User: The target is peptidase M20 from unclassified candidate division NC10, possibly a single domain of it.

Target sequence: MSRESYMTLLRTADPRIAELLDQGFEFVTNAFRSGQAPRGVPARDCDQMAARLRREGWEVELAPAYDERGKALPQMASLWRRPSA

Starting binder: SKKKAKKAAKEILKIFKENPEAKKEIKKALSKEERKELEKIIKELAKTDDEDTIDKLLAELFFILYDAVISEPPEYKEVIDKLLFIIFKFILQ

The predicted pose of the binder on its target:
């Protein structure tokens, strides 16, 4: 799936994501919510990644996460960023 | 399962083989230590059939790809997206 196709899917699937796209946020990645990574998988959680991006000067928002078919991934959040004004 | 782990490893190796410029750009986003780890992971994924070893290597790759994905120049983001989706599907199955 192309990135453009995925963004179209996400905009359709979730009104918060549609709002973020309209506000000029770009998709960074999906990341596990705190404590939701499967056992034995070392991962930075979505809050740690958001904090790092904010320290680097980005505005960051979190939204629900979806797979490539539009199925919700409740163990994860999607990270969105835009330049600070 | 062992079959799914080997399939994920093969898909990842194929993406790196088919996207040498993206691999180069991903490495630029990484520390010297992370670049060495990435090359080690790729080399070991090509050699192993062991499910537990593949699981560990994919988890390490996942951790490295998060560092790369938050890099400011996102030219290689589509390749990183593909890699992350393969790993997510394997982990969440």
């Amino acid at each position: 799936m192309s990135r453009e196709s995925y963004m179209t899917l996400l905009r359709t699937a979730d009104p918060r994501i549609a709002e973020l796209l309209d506000q000029g946020f770009e998709f960074v990645t999906n990341a596990f919510r705190s404590g939701q990574a499967p056992r034995g998988v070392p991962a930075r959680d979505c809050d740690q990644m958001a904090a790092r991006l904010r320290r680097e000067g980005w505005e960051v928002e979190l939204a629900p996460a979806y797979d490539e078919r539009g199925k919700a991934l409740p163990q994860m959040a999607s990270l969105w960023r835009r330049p600070s004004a | 399962s062992k079959k799914k782990a080997k399939k994920a490893a093969k898909e990842i190796l194929k993406i790196f083989k088919e996207n040498p410029e993206a691999k180069k750009e991903i490495k630029k986003a990484l520390s010297k230590e992370e670049r060495k780890e990435l090359e080690k992971i790729i080399k070991e994924l090509a050699k192993t059939d062991d499910e537990d070893t593949i699981d560990k290597l994919l988890a390490e790759l996942f951790f490295i790809l998060y560092d790369a994905v938050i890099s400011e120049p996102p030219e290689y983001k589509e390749v990183i997206d593909k890699l992350l989706f393969i790993i997510f599907k394997f982990i969440l199955q």

Reply: All structures and binding effects discussed here are predictions, not measurements.

User: What does E78L do in the binder's fifth helix?

Reply: E78L is computed to be unfavorable. Binder E78 rests against target S2, near the start of that chain, and leucine may be a poor match for this polar spot. The mutant cannot be placed reliably on the target, so its contacts offer no explanation. The starting design remains the baseline.

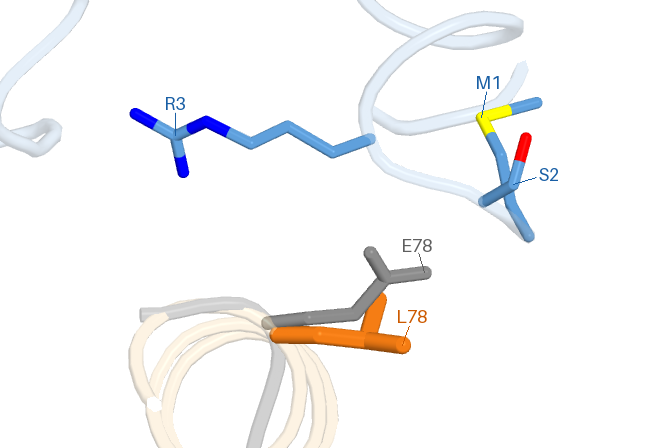
E78L beside target M1, S2 and R3, with the old side chain gray, the new one orange and target residues blue. Each close-up shows one of several predicted models, with close polar atoms joined by dashes; the text follows the consensus of the predictions, so the two can differ.

User: What about F63E, in the fourth helix?

Reply: F63E is computed to be strongly favorable. The phenylalanine lies against target A43 and R44. Glutamate instead touches target P42, hydrogen-bonds to the backbone of A43, and holds R44 through both a salt bridge and a hydrogen bond from its own backbone. Nearby packing shifts, and binder D55 gains a salt bridge to target R39. An acid probably complements this positively charged loop better than an aromatic ring does. This mutant becomes the baseline.

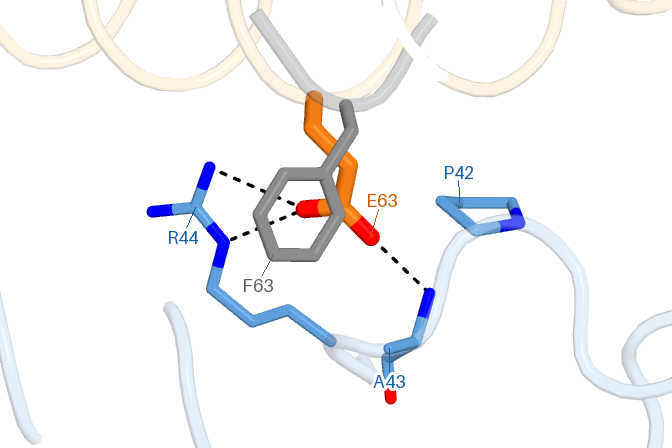
F63E with target P42, A43 and R44.

User: How do I70S and E78Y fare together?

Reply: The pair is computed to be strongly unfavorable, so neither is kept. In the fourth helix, binder I70 nestles against target M49, R52 and L53. Serine keeps the backbone hydrogen bond to target R81 and adds a bond to R52, but gives up that packing. Binder Y78 only grazes target R3, whereas glutamate contacts S2 and R3 and bonds to the R3 backbone. Binder Y66 also loses target T29. Lost hydrophobic contact is a plausible cost, though either swap could be responsible.

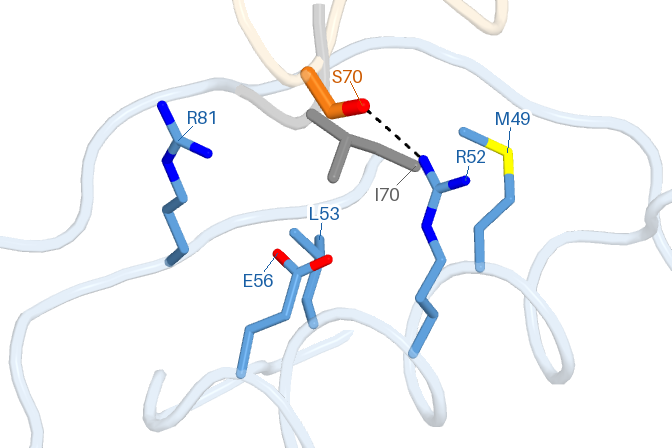
I70S among target M49, R52, L53, E56 and R81.

User: And D67Q with V69W?

Reply: This mutant is also computed to be strongly unfavorable. In the baseline's fourth helix, D67 forms salt bridges with target R44 and R52, while V69 sits against target V28 and T29. Glutamine removes the charge and tryptophan may crowd the strand, but no dependable bound structure emerges to check either idea. The baseline stands.

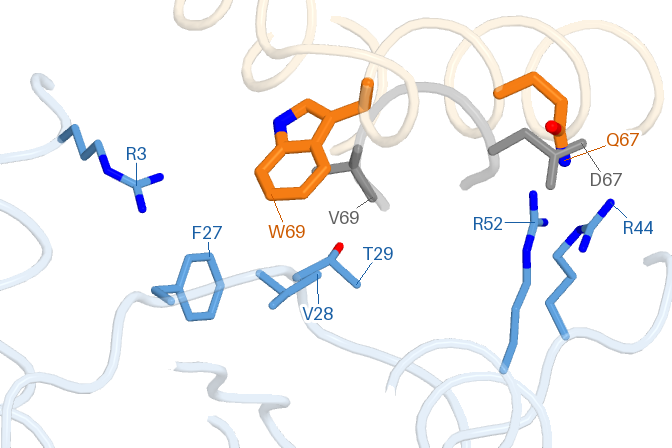
V69W and D67Q near target V28, T29, R44 and R52.

User: What happens with E78D and K89H, both in the fifth helix?

Reply: Together they are computed to be favorable, and both join F63E in the baseline. The shorter binder D78 still touches target S2 and bonds to the R3 backbone, although it no longer packs against R3. At binder position 89, lysine's salt bridge to target E68 gives way to a histidine that hydrogen-bonds to E68 and lies against target D67 and E68. That closer fit may help, but the gain cannot be assigned to one swap.

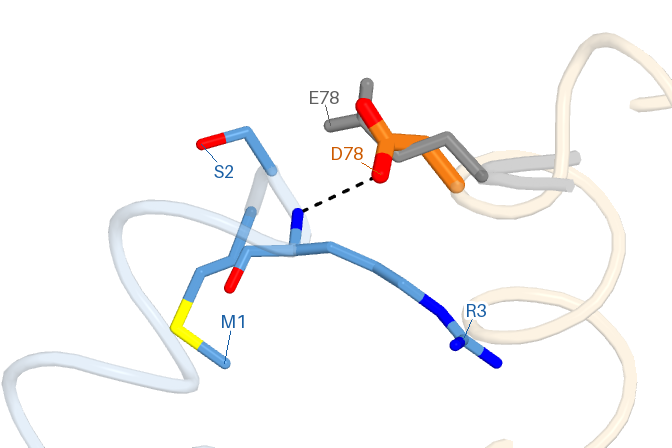
E78D beside target M1, S2 and R3.

User: What if that histidine changes, as in H89E?

Reply: H89E is computed to be unfavorable. Glutamate keeps no lasting contact with the target, losing both the packing and the hydrogen bond. Target D67 and E68 are acidic, so they probably repel it. Binder D81 also stops packing against target R3. The baseline keeps H89.

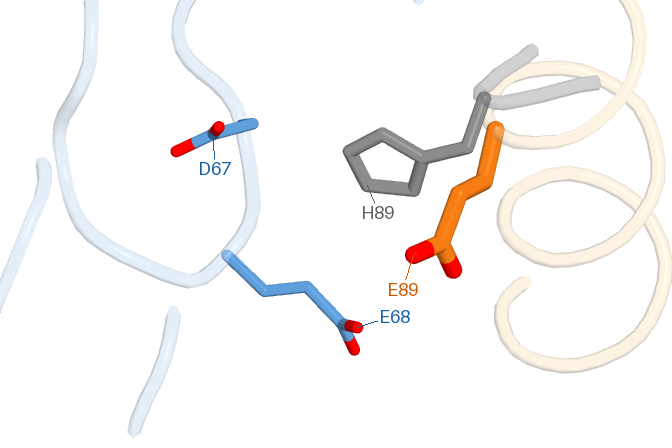
H89E with target D67 and E68.

User: How does the combination of K82G and F88D do?

Reply: It is computed to be strongly unfavorable and is set aside. Both swaps lie in the fifth helix. Binder K82 just brushes target M1, and glycine has no stable contact. Binder F88 presses against target N30 and M76. The mutant binds in a different modelled orientation, with D88 hydrogen-bonding to target T29 and N30 and forming a salt bridge with R44. These polar contacts may not make up for the ring, and glycine could also loosen the helix.

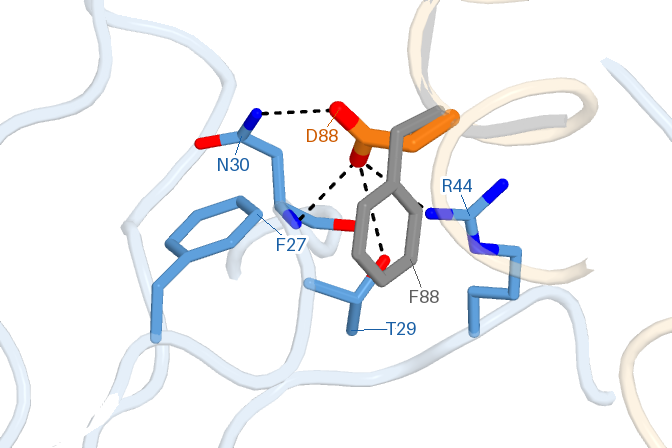
F88D near target F27, T29, N30 and R44, with the old binder overlaid on the new pose.

User: What does the binder's D67K do?

Reply: D67K is computed to be strongly unfavorable. The aspartate's salt bridge with target R44 disappears, and lysine finds no steady partner. Binder E63 also loses its backbone hydrogen bond to R44, and binder D81 its packing against target R3. A positive charge likely clashes with the nearby arginines, and a need for an acid here would also fit the mutant containing D67Q. Aspartate stays.

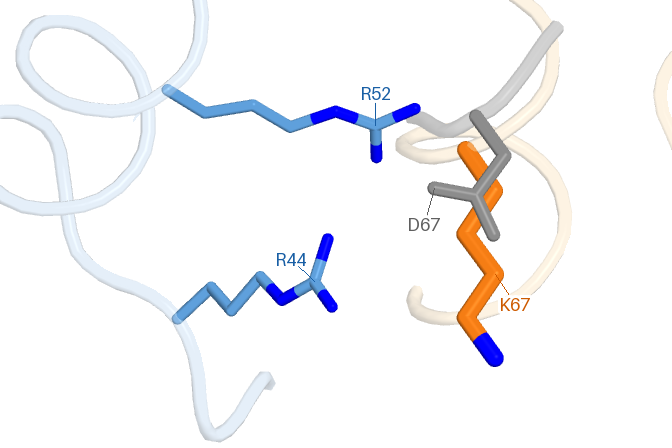
D67K with target R44 and R52.

User: How about A59I, earlier in the fourth helix?

Reply: A59I is computed to be neutral. Alanine and isoleucine both touch target V41, so the extra bulk reaches no new partner. Elsewhere, binder E72 loses contact with target W58. The baseline retains alanine.

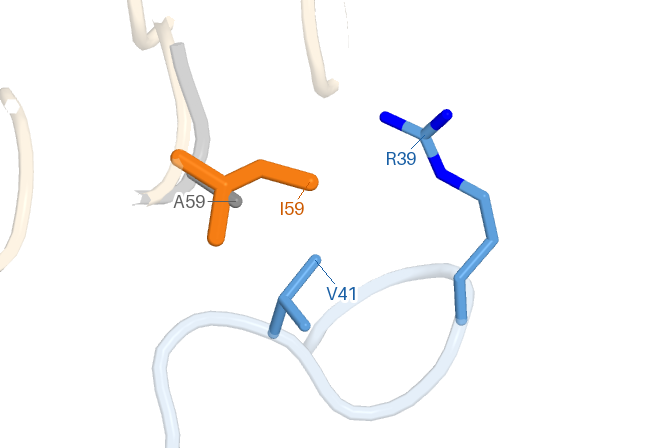
A59I near target R39 and V41.

User: What is the effect of E63K?

Reply: This charge reversal is computed to be unfavorable. Lysine still touches target P42, but loses the salt bridge to R44 and the hydrogen bonds with A43 and R44. Neighboring binder residues also rearrange against target V41 and P42. Together with F63E, this suggests that the loop rewards a negative charge, and that being polar is not enough. E63 remains.

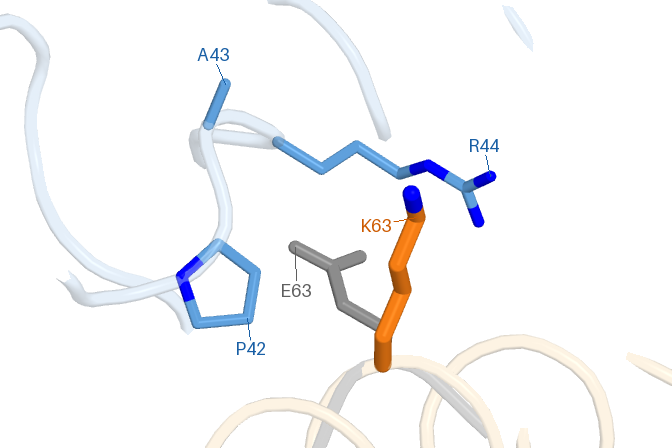
E63K beside target P42, A43 and R44.

User: And D55E?

Reply: D55E is computed to make little difference. In the fourth helix, binder D55 forms a salt bridge with target R39, which the longer glutamate only skims. That bridge may contribute little, or its loss may be offset as binder K77 ceases to sit near the like-charged target R81. The swap is not carried forward.

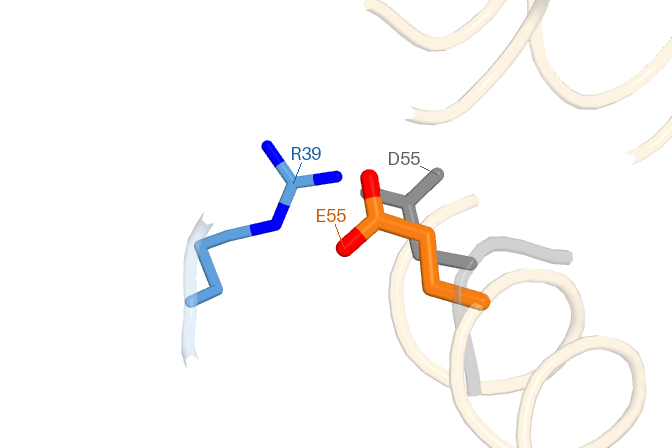
D55E with target R39.

User: What comes of F62L?

Reply: F62L is computed to be favorable and enters the baseline. In the fourth helix, binder F62 leans on target F32 and P42, whereas leucine meets A43. Binder A59 moves from target V41 to P42. Binder E63 now packs against target A43 and R44, giving up its P42 contact and its bond to the A43 backbone. The smaller side chain may let the helix settle better along this loop, though the exchange of contacts does not establish why.

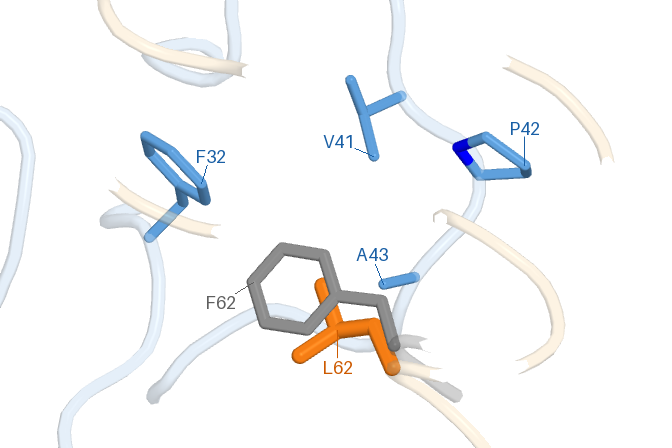
F62L among target F32, V41, P42 and A43.

User: How does I91L compare?

Reply: I91L is computed to be neutral, leaving the baseline unchanged. Near the end of the fifth helix, binder I91 contacts target F32, P38 and V41. Leucine loses P38 but keeps the others, which apparently covers this hydrophobic patch about as well.

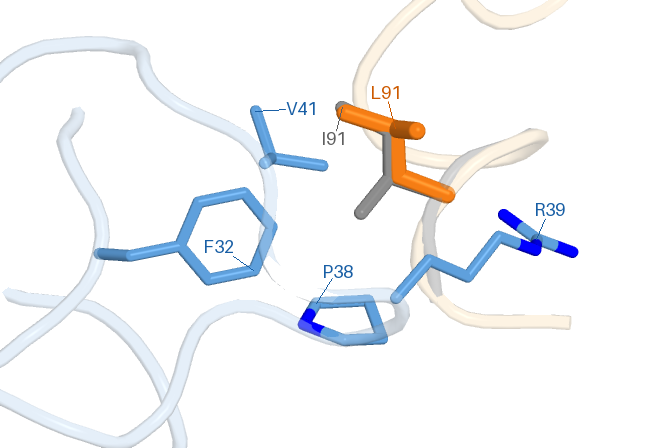
I91L near target F32, P38, R39 and V41.

User: What about D81W in the same helix?

Reply: For D81W, predicted binding is essentially unchanged. Binder D81 makes a salt bridge with target R3. Tryptophan instead spreads across target R3, Y6, M7 and F27 and hydrogen-bonds to the V28 backbone, while binder H89 gains packing against target E68. However, binder Y66 loses its bond to the target N30 backbone, and binder D78 loses its hold on target S2 and R3. The gains and losses may cancel, and D81 is kept.

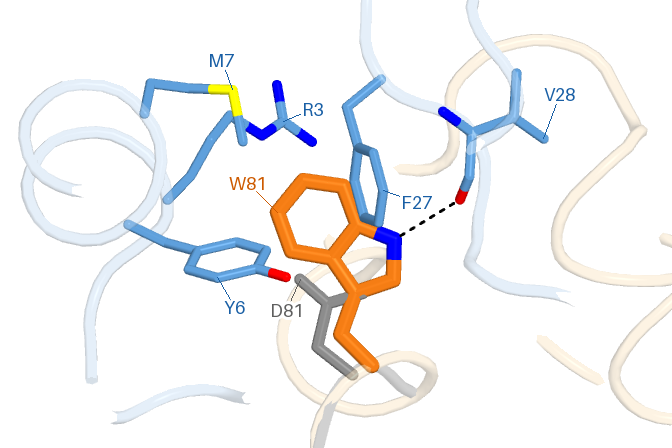
D81W with target R3, Y6, M7, F27 and V28.

User: What does K77T change?

Reply: K77T is computed to be neutral too. Binder K77, in the fifth helix, lies against target R3 despite their shared positive charge. Threonine preserves the contact without that charge, and binder H89 gains packing against target E68. The repulsion therefore seems to cost little. Lysine stays in the baseline.

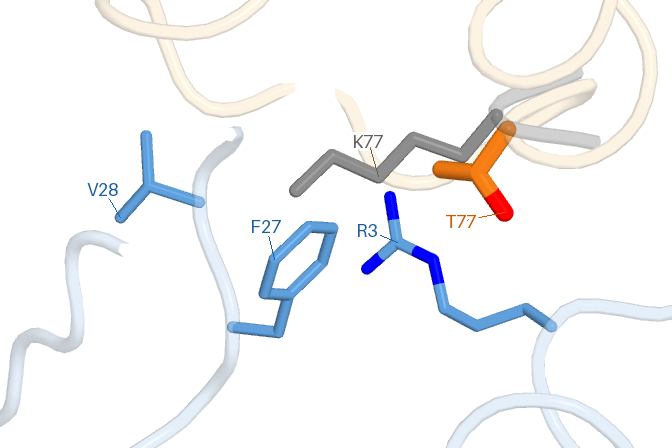
K77T beside target R3, F27 and V28.

User: How does the binder fare with Y66L and D78N?

Reply: The two swaps together are computed to be unfavorable. From the fourth helix, binder Y66 reaches target T29, A31 and M49 and hydrogen-bonds to the N30 backbone, while leucine retains only M49. Binder N78 keeps the bond to the target R3 backbone but loses S2. Elsewhere, binder F88 gains contact with target F32, and binder E63 stops packing against R44. Losing tyrosine's reach and hydroxyl is a plausible cause, but its effect is not isolated. Neither swap is kept.

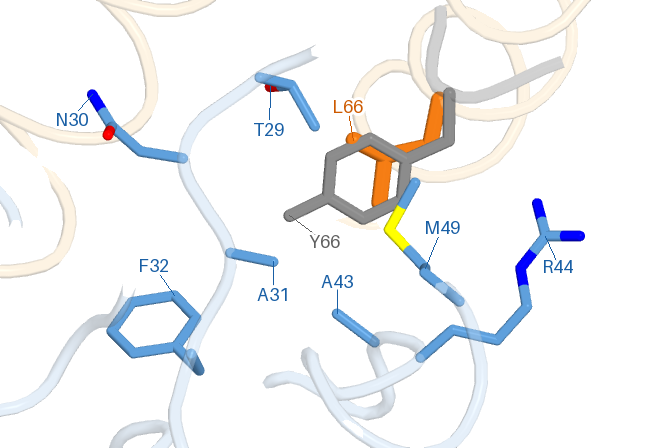
Y66L among target T29, N30, A31 and M49.

User: And I91V?

Reply: I91V is computed to have no appreciable effect. Although smaller, valine touches target F32, P38 and V41 just as isoleucine does. Along with I91L, this suggests that the patch accepts several branched hydrophobic side chains. The baseline keeps I91.

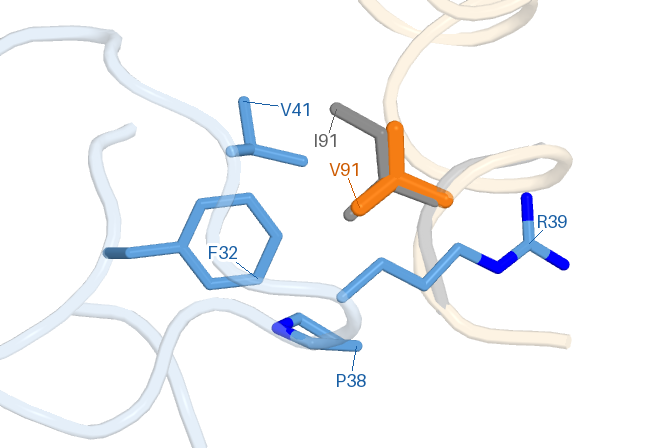
I91V with target F32, P38, R39 and V41.

User: Which design is best overall?

Reply: The binder carrying F62L, F63E, E78D and K89H is computed to be far more favorable than the start, and its interface is predicted with confidence.

Its sequence is: SKKKAKKAAKEILKIFKENPEAKKEIKKALSKEERKELEKIIKELAKTDDEDTIDKLLAELLEILYDAVISEPPEYKDVIDKLLFIIFHFILQ

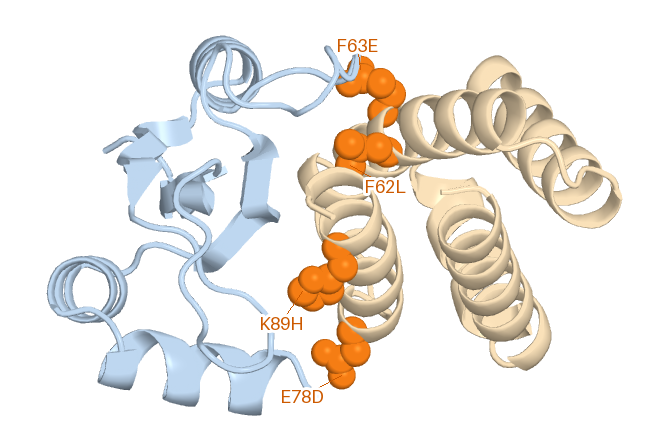
The whole final complex, with the target pale blue, the binder pale orange and side chains that differ from the start as orange spheres.

User: What does this target want from a binder?

Reply: The predictions favor acids at binder positions 63 and 67, facing target R44 and, for 67, R52. Beside them, leucine is preferred to phenylalanine at 62.

They also favor keeping the binder's packing residues: Y66 and V69 on the target strand around T29, I70 against target M49 and L53, and F88 against target N30 and M76. That evidence comes from paired swaps, so each residue's share is uncertain. The same caution applies to the favored pairing of a short acid at binder 78, near target S2 and R3, with histidine at 89, near target E68.

Binder position 91 accepts isoleucine, leucine or valine, and the swaps at 55, 59, 77 and 81 change predicted binding little. The predictions argue against lysine at 63 or 67, glutamate at 89 and, more tentatively, replacing the hydrophobic side chains at 70 and 88 with small polar ones, even when these form new hydrogen bonds.